# Reshaping a Minibinder Against a Bacterial Tyrosine Phosphatase

The surface covered here is a patch of loops and one helix. Proline, leucine, alanine and phenylalanine make up much of it, with an acidic residue at one side and exposed backbone between. It belongs to a phosphotyrosine protein phosphatase I domain-containing protein from a Syntrophobacteraceae bacterium, a member of an enzyme family that removes phosphate from tyrosine. The binder is a helical minibinder of 63 residues.

Target sequence: MDEVQRKILFVCYGNACRSIMAEALARHYLGSSIQAASAGIAPLGHIPENTLLVLEELEVPSMGLHSKSIDAVPLDRFDCIINLSDMPLQAFIPRRFHDKVVDCHIQDPFGGSLDTYRKTRDLIEQVITNKLSGW

Starting binder sequence: QPRFSVEGPMERIDEFVAGLNPAGRREVERALARFRGRRRLTARELRELAEIQFRAYELLQAQ

The predicted pose of the binder on its target:
């Protein structure tokens, strides 16, 4: 059975917490159905230990993840762009891609406790497994 | 150390500035002055430029 995988880009502000978690969780739970990637509006440039730790707690692989700018991502290759930030993504990408954007704001855990990171991870996991499984 | 390109953000800002009234344009251009002529930015500078980019967008939406 031939099936075309949907290509999904997860975007947050820093590409260090929320969109990294989303890429990892989507790849882990939906990898037979989608190709996941992530980017940031203003990338932190590295991934905080708490982000990796909370993925490890669920045995979700994080190899190959890195913080990168949305300006370096070939947006034409994605079917859908999920905006996890509270910023209007329309300010940061060319107009021809605006129709691909779906807003799904999730609170930024950056600077918070490990428990804040866990809550963010769990919310993203719920979105990935319950609301986006049909993408 | 690898640095981020200024080109993408600057293209978006220039498009917004073209639509701004004179007061908005002056505000944004003043903030952009130190980024003009740059090719690559540190992560911190890119964050600062993204804030200017969002401000330009806000000004355009409000006028």
């Amino acid at each position: 059975m031939d099936e075309v995988q949907r290509k999904i880009l997860f975007v947050c502000y820093g590409n260090a917490c929320r969109s990294i978690m989303a890429e990892a969780l989507a790849r882990h739970y939906l990898g037979s159905s989608i190709q996941a990637a992530s980017a940031g509006i203003a990338p932190l440039g590295h991934i905080p230990e708490n982000t990796l730790l909370v993925l490890e707690e669920l045995e979700v692989p994080s190899m190959g993840l890195h913080s990168k700018s949305i300006d370096a991502v070939p947006l034409d290759r994605f079917d859908c762009i999920i905006n996890l930030s509270d910023m209007p993504l329309q300010a940061f990408i060319p107009r021809r891609f605006h129709d691909k954007v779906v807003d799904c704001h999730i609170q930024d855990p950056f600077g918070g406790s490990l428990d804040t990171y866990r809550k963010t991870r769990d919310l993203i996991e719920q979105v990935i497994t319950n609301k986006l499984s049909g993408w | 150390q690898p640095r981020f390109s200024v080109e993408g953000p600057m293209e978006r800002i220039d498009e917004f500035v073209a639509g701004l009234n004179p007061a908005g344009r002056r505000e944004v251009e003043r903030a952009l002055a130190r980024f003009r002529g740059r090719r690559r930015l540190t992560a911190r500078e890119l964050r600062e430029l993204a804030e200017i980019q969002f401000r330009a967008y806000e000004l355009l939406q409000a006028q």

Every structure and every outcome below was computed by modelling; none was measured.

In the starting model, the binder's first and third helices and a loop near its N-terminus met the target. Binder Phe4 and Leu46 both lay against target Pro43, while binder Arg47 reached target Tyr13 and Ala42. Binder Pro9 touched target Asp71, and Arg12 covered target Ile93 and Pro94. Binder Phe16, Gln53, Phe54 and Tyr57 gathered around the target stretch from Met87 to Phe92, where the Gln53 side chain also hydrogen-bonded to the backbone of Ala91. Each round tried one substitution on the parent, the best design so far.

## Round 1: Ala50→Val

Ala50 sat on the binder's third helix, grazing target Tyr13, Ile41, Ala42 and Phe92. The substitution kept the position nonpolar but made the side chain larger.

The variant scored far below the parent, which was kept. The model no longer gave a trustworthy placement of the binder, so there were no new contacts to read. A likely reason is size: with four target residues close by, there may have been little space for a bigger side chain.

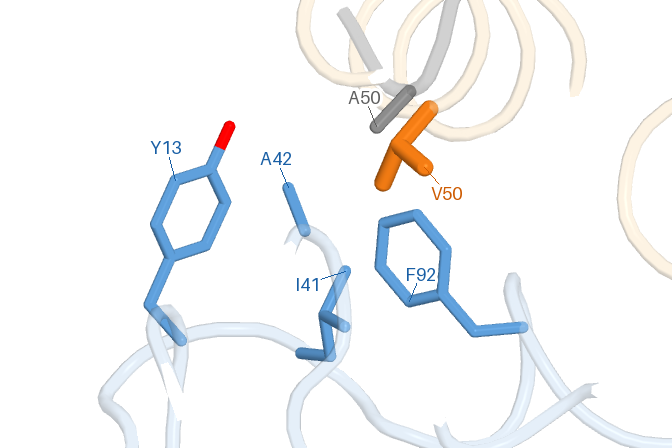
Ala50→Val laid onto the parent's pose, near target Tyr13, Ile41, Ala42 and Phe92, with the old side chain in gray, the new one in orange and the target in blue. Here and below, any dashes link polar atoms that lie close in one sampled model; the discussion ignores those that don't recur across predictions.

## Round 2: Ala43→Val

Ala43, also on the third helix, lay at the edge of target Pro43 and Leu44 with only slight contact. Valine offered more nonpolar surface at the same place.

Again the score fell far below the parent's, and the parent stayed. Val43 did make a firmer contact with target Leu44, so the contacts alone do not account for the loss. Perhaps the added bulk cost more than the extra touch returned.

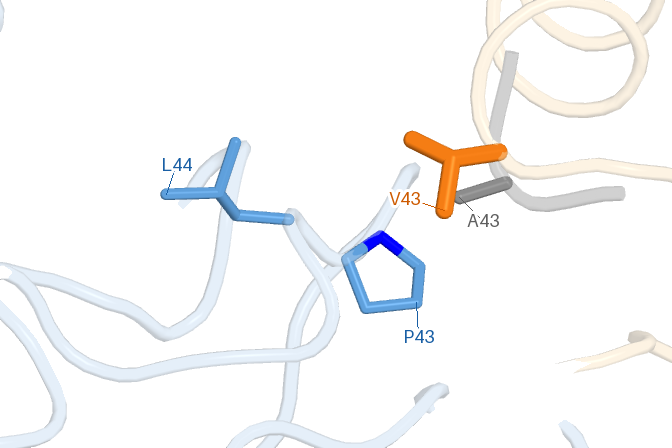
Ala43→Val beside target Pro43 and Leu44.

## Round 3: Ala43→Tyr

The same alanine, with its slight contact to target Pro43 and Leu44, was next exchanged for tyrosine, a large aromatic residue with a polar hydroxyl.

This variant, too, landed far below the parent and was not carried forward. The binder shifted on the target. Tyr43 now lay against target Tyr13, Asp108 and Phe110 and hydrogen-bonded to Asp108, but binder Phe4 and Leu46 both lost their contact with target Pro43. The side chain was probably too large for the original arrangement, and its new partners did not make up for what was lost.

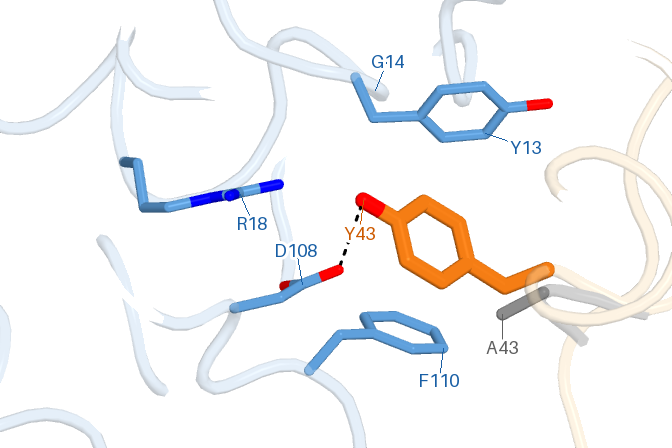
Ala43→Tyr in its shifted pose, with the old binder laid onto it, near target Tyr13, Gly14, Arg18, Asp108 and Phe110.

## Round 4: Ile52→Val

Ile52 was on the third helix but had no steady contact with the target. The substitution trimmed it to a slightly smaller nonpolar residue.

The variant scored above the parent and became the new parent, so Val52 was present in every later round. Val52 made no steady target contact either. The interface therefore does not explain the gain; an effect within the binder itself is possible, but the contacts cannot show it.

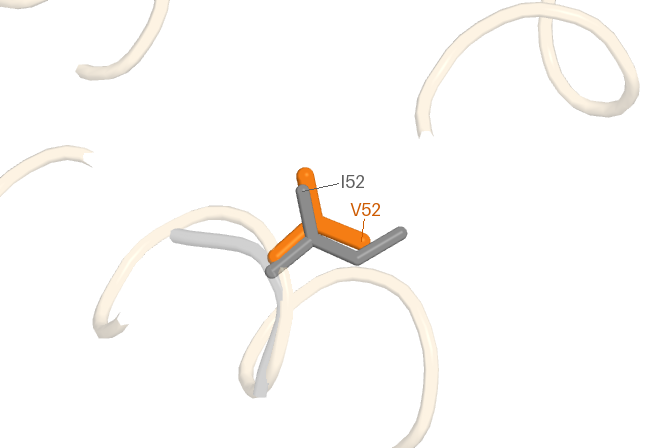
Ile52→Val on the binder's third helix, with no target residue close enough to be drawn.

## Round 5: Phe16→Lys

Phe16, on the first helix, rested against target Ala91. Lysine replaced its aromatic ring with a flexible, positively charged chain.

The result was far below the parent, which remained in place. No reliable placement emerged from the model, leaving no new contacts to interpret. The plain inference is that a charged side chain was a poor substitute for an aromatic one against nonpolar Ala91.

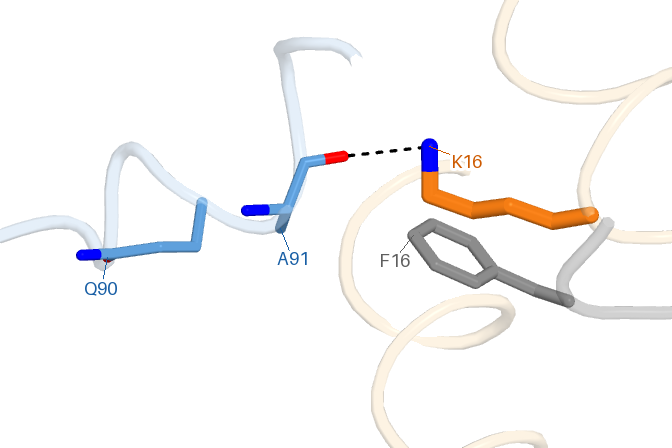
Phe16→Lys near target Gln90 and Ala91.

## Round 6: Phe16→Tyr

At the same position, tyrosine kept the ring that lay against target Ala91 and added a hydroxyl group.

The variant scored below the parent, though not by the wide margin seen with lysine, and it was set aside. Tyr16 still covered Ala91, and its side chain gained hydrogen bonds to the backbone of target Gln90 and Ala91. Meanwhile, binder Tyr57 lost its contact with Gln90. The added polarity may have carried a cost that the new hydrogen bonds did not repay.

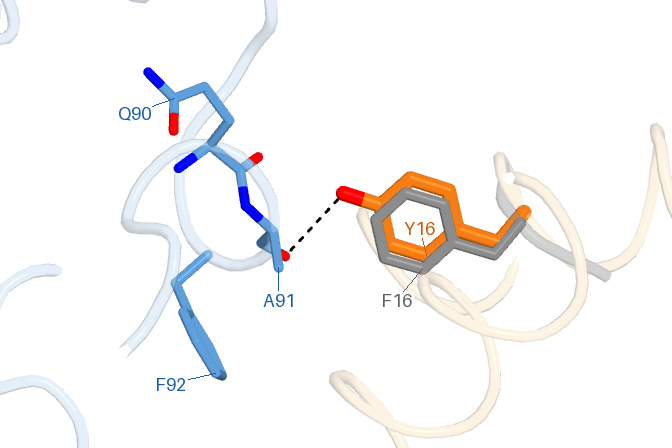
Phe16→Tyr near target Gln90, Ala91 and Phe92.

## Round 7: Pro9→Lys

Pro9, on the first helix, touched target Asp71, an acidic residue. Lysine brought a longer side chain with a positive charge.

The score rose far above the parent's, and the variant became the new parent, now carrying Val52 and Lys9. The Lys9 side chain formed a salt bridge with target Asp71 and a hydrogen bond to the backbone of target Ile41. Opposite charges offer a natural explanation: proline could only touch the aspartate, whereas lysine could pair with it.

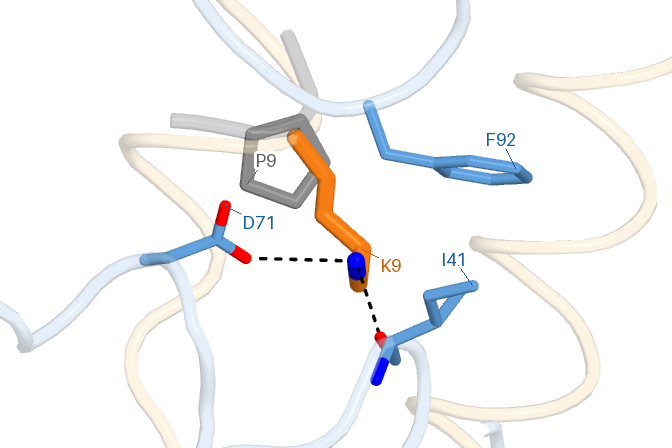
Pro9→Lys near target Ile41, Asp71 and Phe92.

## Round 8: Gly8→Asn

Gly8, next to the new lysine on the first helix, came only marginally close to target Asp71. Asparagine gave this position a polar side chain.

The variant scored far below the parent and was dropped. Asn8 held no steady contact of its own, and its surroundings rearranged. Binder Pro2 moved against target Pro74 and Phe4 against Asp71, while Phe4 and Leu46 left target Pro43 and Lys9 lost its hydrogen bond to Ile41. Any side chain larger than glycine's hydrogen may have disturbed this neighborhood, though only asparagine was tried.

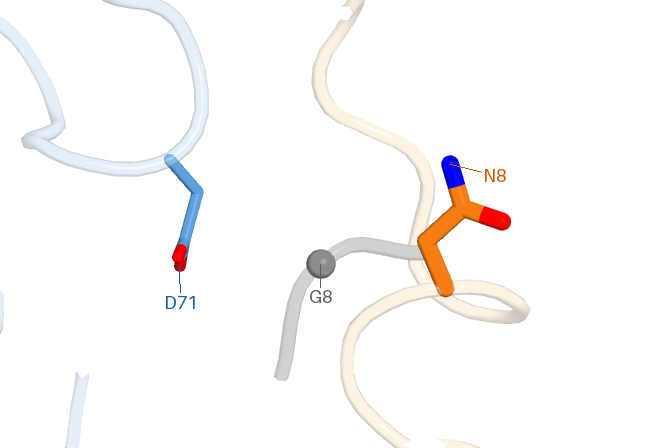
Gly8→Asn near target Asp71.

## Round 9: Lys9→Glu

Lys9 held the salt bridge to target Asp71 and the hydrogen bond to the backbone of Ile41. Glutamate is also charged, but negatively.

The outcome was far below the parent, and Lys9 was retained. The model offered no dependable pose for the variant. Charge is the likeliest reason: a negative side chain facing a negative aspartate would be expected to repel it rather than pair with it.

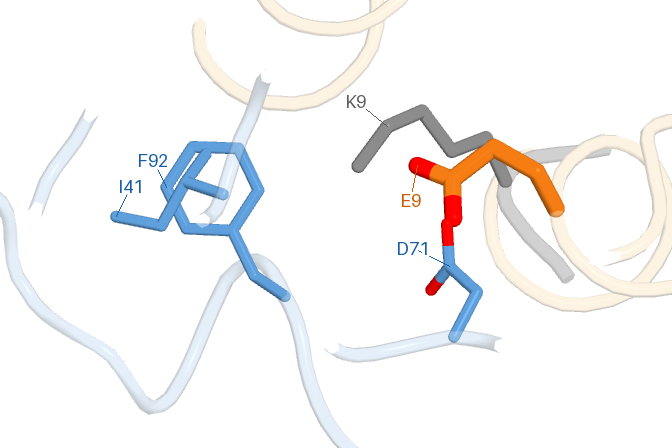
Lys9→Glu laid onto the parent's pose, near target Ile41, Asp71 and Phe92.

## Round 10: Phe4→Tyr

Phe4, in the loop before the first helix, lay against target Pro43. Tyrosine preserved the ring and added a hydroxyl.

The two designs scored about level, so the parent was not replaced. Tyr4 kept the contact with Pro43 and gained no other. With the aromatic face still available to the proline, the hydroxyl seems to have mattered little here.

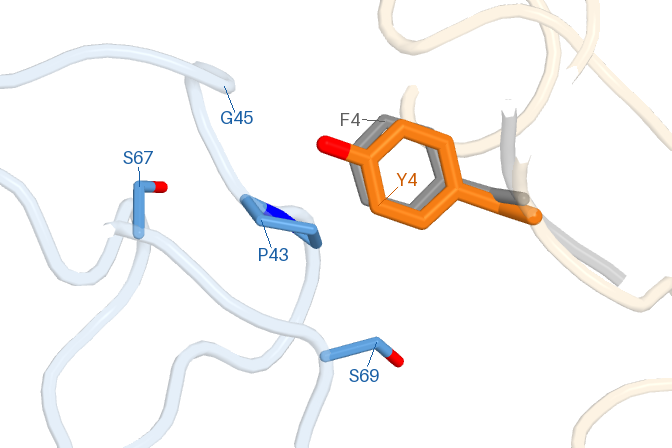
Phe4→Tyr near target Pro43, Gly45, Ser67 and Ser69.

## Round 11: Glu51→Asn

Glu51, on the third helix, sat at the margin of target Tyr13. Asparagine removed its negative charge but remained polar.

There was next to no difference in score, and the parent stood. Asn51 kept the same marginal contact with Tyr13. The negative charge was apparently not essential at this spot.

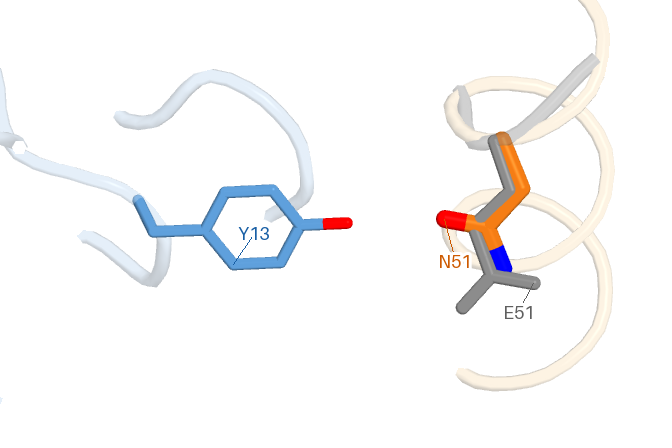
Glu51→Asn near target Tyr13.

## Round 12: Ala43→Arg

Attention returned to Ala43 and its slight contact with target Pro43 and Leu44. Arginine introduced a long, positively charged side chain.

It scored far below the parent and was not adopted. Arg43 lay against target Leu44, a fuller contact than alanine had made. Since valine, tyrosine and arginine differ in chemistry but all exceed alanine in size, bulk is the simplest shared explanation for their losses.

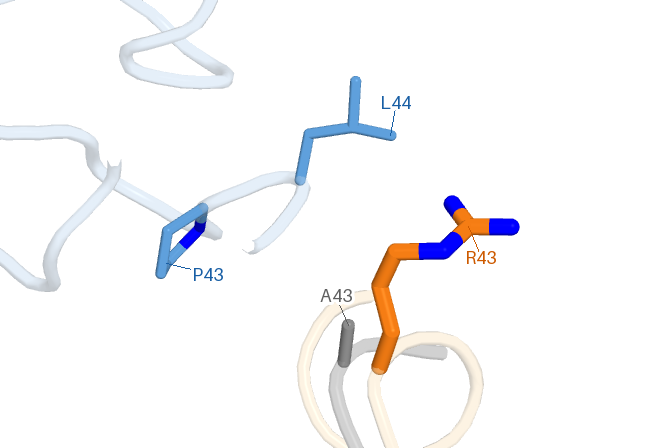
Ala43→Arg near target Pro43 and Leu44.

## Round 13: Tyr57→Arg

Tyr57, toward the end of the third helix, covered target Pro88, Gln90 and Ala91. Arginine exchanged its aromatic ring for a charged chain.

The score dropped far below the parent's, and Tyr57 was kept. The binder adopted a different pose, in which the Arg57 side chain hydrogen-bonded to the backbone of target Asp108 and Phe110. Losing the aromatic surface that had faced Pro88 and Ala91 probably weakened the predicted hold on the original site.

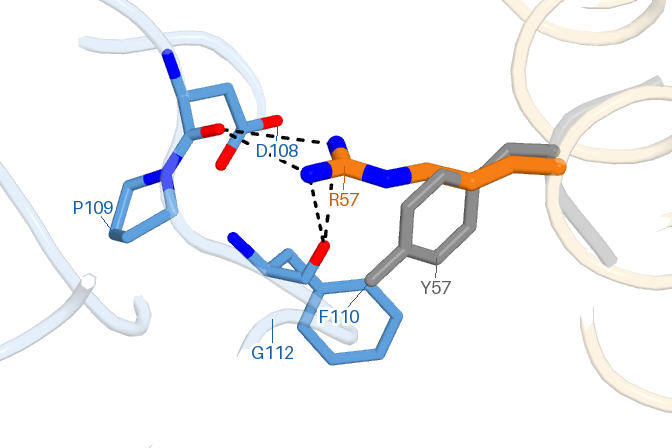
Tyr57→Arg in its different pose, with the old binder laid onto it, near target Asp108, Pro109, Phe110 and Gly112.

## Round 14: Phe4→Trp

Phe4 and its contact with target Pro43 were tested with tryptophan, which is aromatic but larger.

The variant fell far below the parent, which was retained. Trp4 left Pro43 and came only loosely near target Asp71 and Ala72. Tyrosine had held its place here, so the greater size of tryptophan, rather than any lack of aromatic character, is the likelier problem.

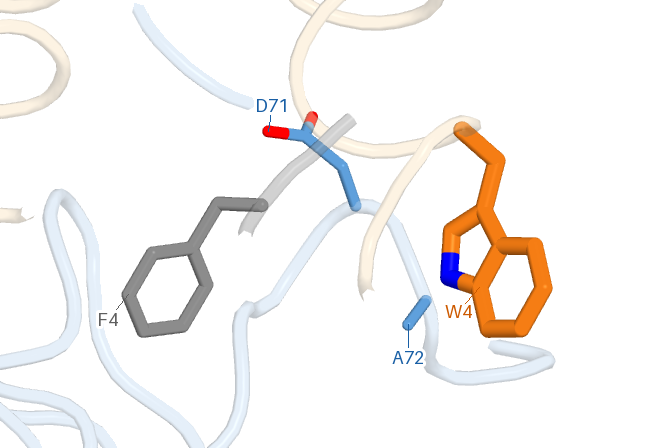
Phe4→Trp with the old binder laid onto the new pose, near target Asp71 and Ala72.

## Round 15: Glu51→Ile

Glu51, marginally close to target Tyr13, was now replaced by isoleucine, which is nonpolar.

The variant scored far below the parent and went no further. Ile51 had no steady contact with the target. Elsewhere, binder Arg12 gained a salt bridge with target Asp71 but lost its contact with Ile93, and Phe4 came away from Pro43. Asparagine had been tolerated, so loss of polarity is a better candidate than loss of charge.

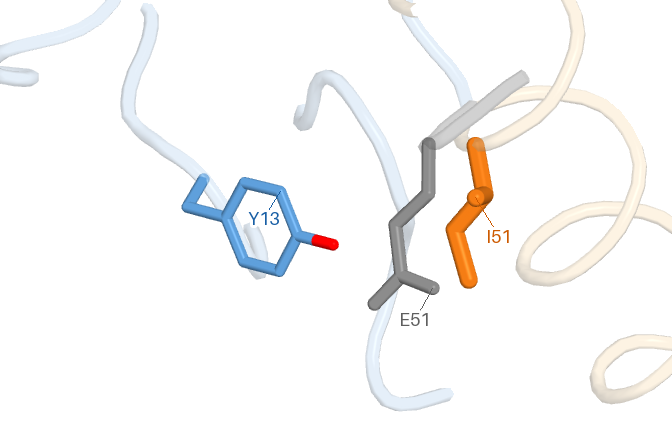
Glu51→Ile near target Tyr13.

## Round 16: Tyr57→Trp

At Tyr57, which lay over target Pro88, Gln90 and Ala91, tryptophan supplied a larger aromatic ring system.

Parent and variant came out about equal, so no change was carried forward. Trp57 still covered Pro88 and Ala91, though not Gln90. Together with the arginine result, this suggests that aromatic character matters more here than the tyrosine hydroxyl.

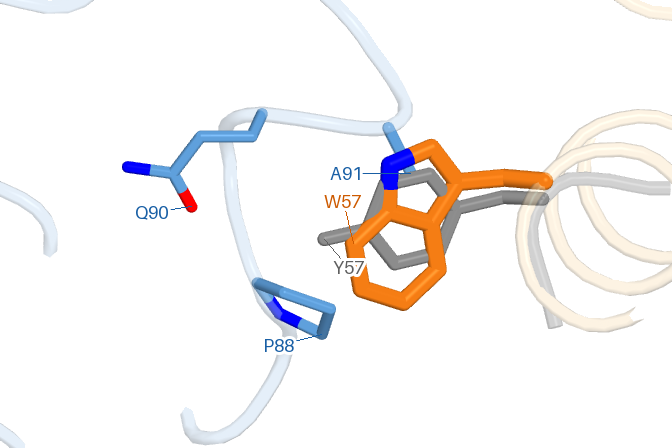
Tyr57→Trp near target Pro88, Gln90 and Ala91.

## Round 17: Leu46→Ala

Leu46, on the third helix, shared target Pro43 with binder Phe4. Alanine cut its nonpolar side chain short.

The score was far below the parent's, and leucine stayed. Ala46 made only a faint contact with target Ala42, and the contact with Pro43 was gone. Binder Arg12 gained a salt bridge with Asp71, which evidently did not compensate. The small side chain probably left too little nonpolar surface against the proline.

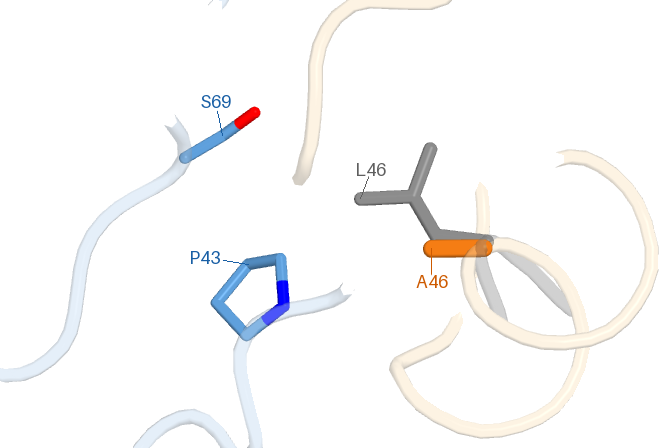
Leu46→Ala near target Pro43 and Ser69.

## Round 18: Arg12→Trp

Arg12, on the first helix, lay along target Ile93 and Pro94. Tryptophan replaced its charged chain with a broad aromatic one.

The variant scored far below the parent and was rejected. Trp12 itself touched more of the target: Asp71, Phe92, Ile93 and Pro94. But Phe4 moved from Pro43 to Ser69 and Asp71, Pro2 met Pro74, and Lys9 lost its hydrogen bond to Ile41. The bulky ring may have displaced these neighbors.

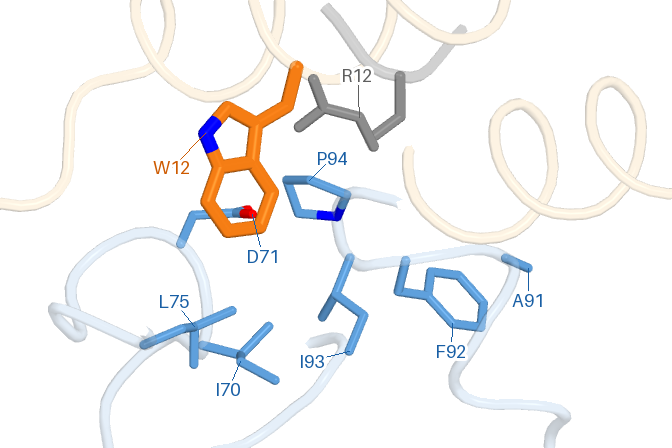
Arg12→Trp near target Ile70, Asp71, Leu75, Ala91, Phe92, Ile93 and Pro94.

## Round 19: Ala50→Arg

Ala50, grazing target Tyr13, Ile41, Ala42 and Phe92, was replaced by long, charged arginine.

This substitution also scored far below the parent. Arg50 pressed against Ile41, Ala42 and Phe92, and binder Phe54 gained Ala91. In exchange, Phe4 and Leu46 lost Pro43, and Lys9 lost its hydrogen bond to Ile41. As valine had also failed here, excess size remains the common thread.

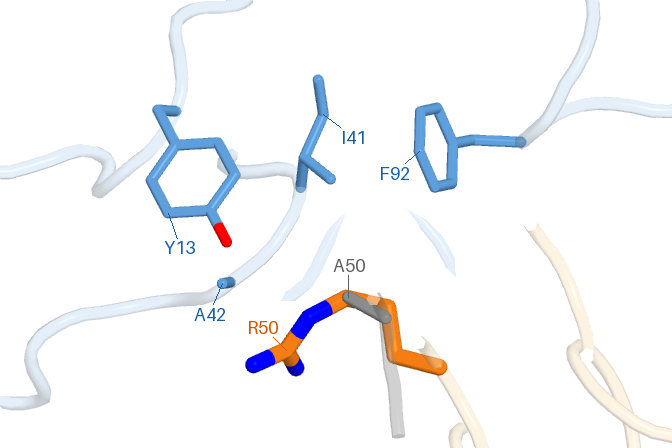
Ala50→Arg near target Tyr13, Ile41, Ala42 and Phe92.

## The Final Design

The best design was the parent set in round 7, which carries Ile52→Val + Pro9→Lys and scored far above the starting design.

Final binder sequence: QPRFSVEGKMERIDEFVAGLNPAGRREVERALARFRGRRRLTARELRELAEVQFRAYELLQAQ

Its interface was modelled with confidence. The starting contacts remained, except that Lys9 now paired with target Asp71 and hydrogen-bonded to the backbone of Ile41. The Arg3 side chain also hydrogen-bonded to the backbone of target Gly45.

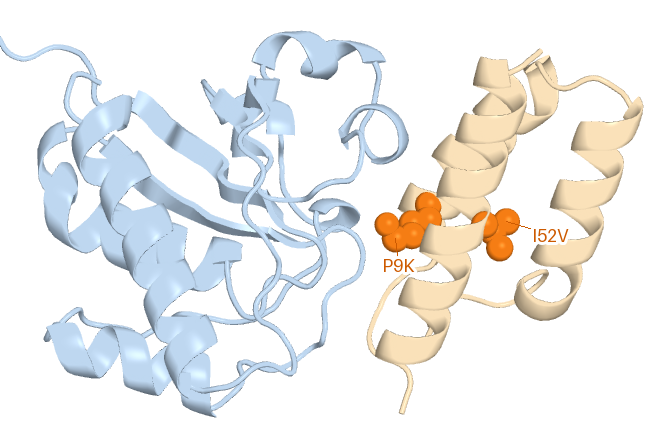
The whole final complex, with the target in pale blue, the binder in pale orange and the side chains changed from the start, Val52 and Lys9, as orange spheres.

## What This Target Wants from a Binder

The predictions favor a positive side chain at binder position 9, facing target Asp71. Lysine far outscored proline there, and glutamate undid the benefit. They also favor nonpolar contact with target Pro43: leucine rather than alanine at position 46, and phenylalanine or tyrosine, but not the larger tryptophan, at position 4.

Near target Pro88 and Ala91, position 57 appears to need an aromatic residue, with tyrosine and tryptophan about equal. Position 16 favors phenylalanine, as tyrosine scored lower and lysine much lower. Arginine at position 12 did better than tryptophan, although one comparison cannot say which of its properties matters.

Where the binder's third helix runs close to the target, small residues are favored. Every larger replacement tried at Ala43 and Ala50 scored far lower, even when it gained contacts. Gly8 may be similarly restricted, on the evidence of one substitution. Position 51 tolerated asparagine but not isoleucine, which points to a polar residue. The gain from valine at position 52 is worth keeping, but its cause remains unexplained.

Binder Arg47, Gln53 and Phe54 also contributed modelled contacts but were never varied, so their importance is untested. The broader caution is that a new contact is not a gain in itself: several variants added one while losing those at Pro43 or Ile41, and scored far lower.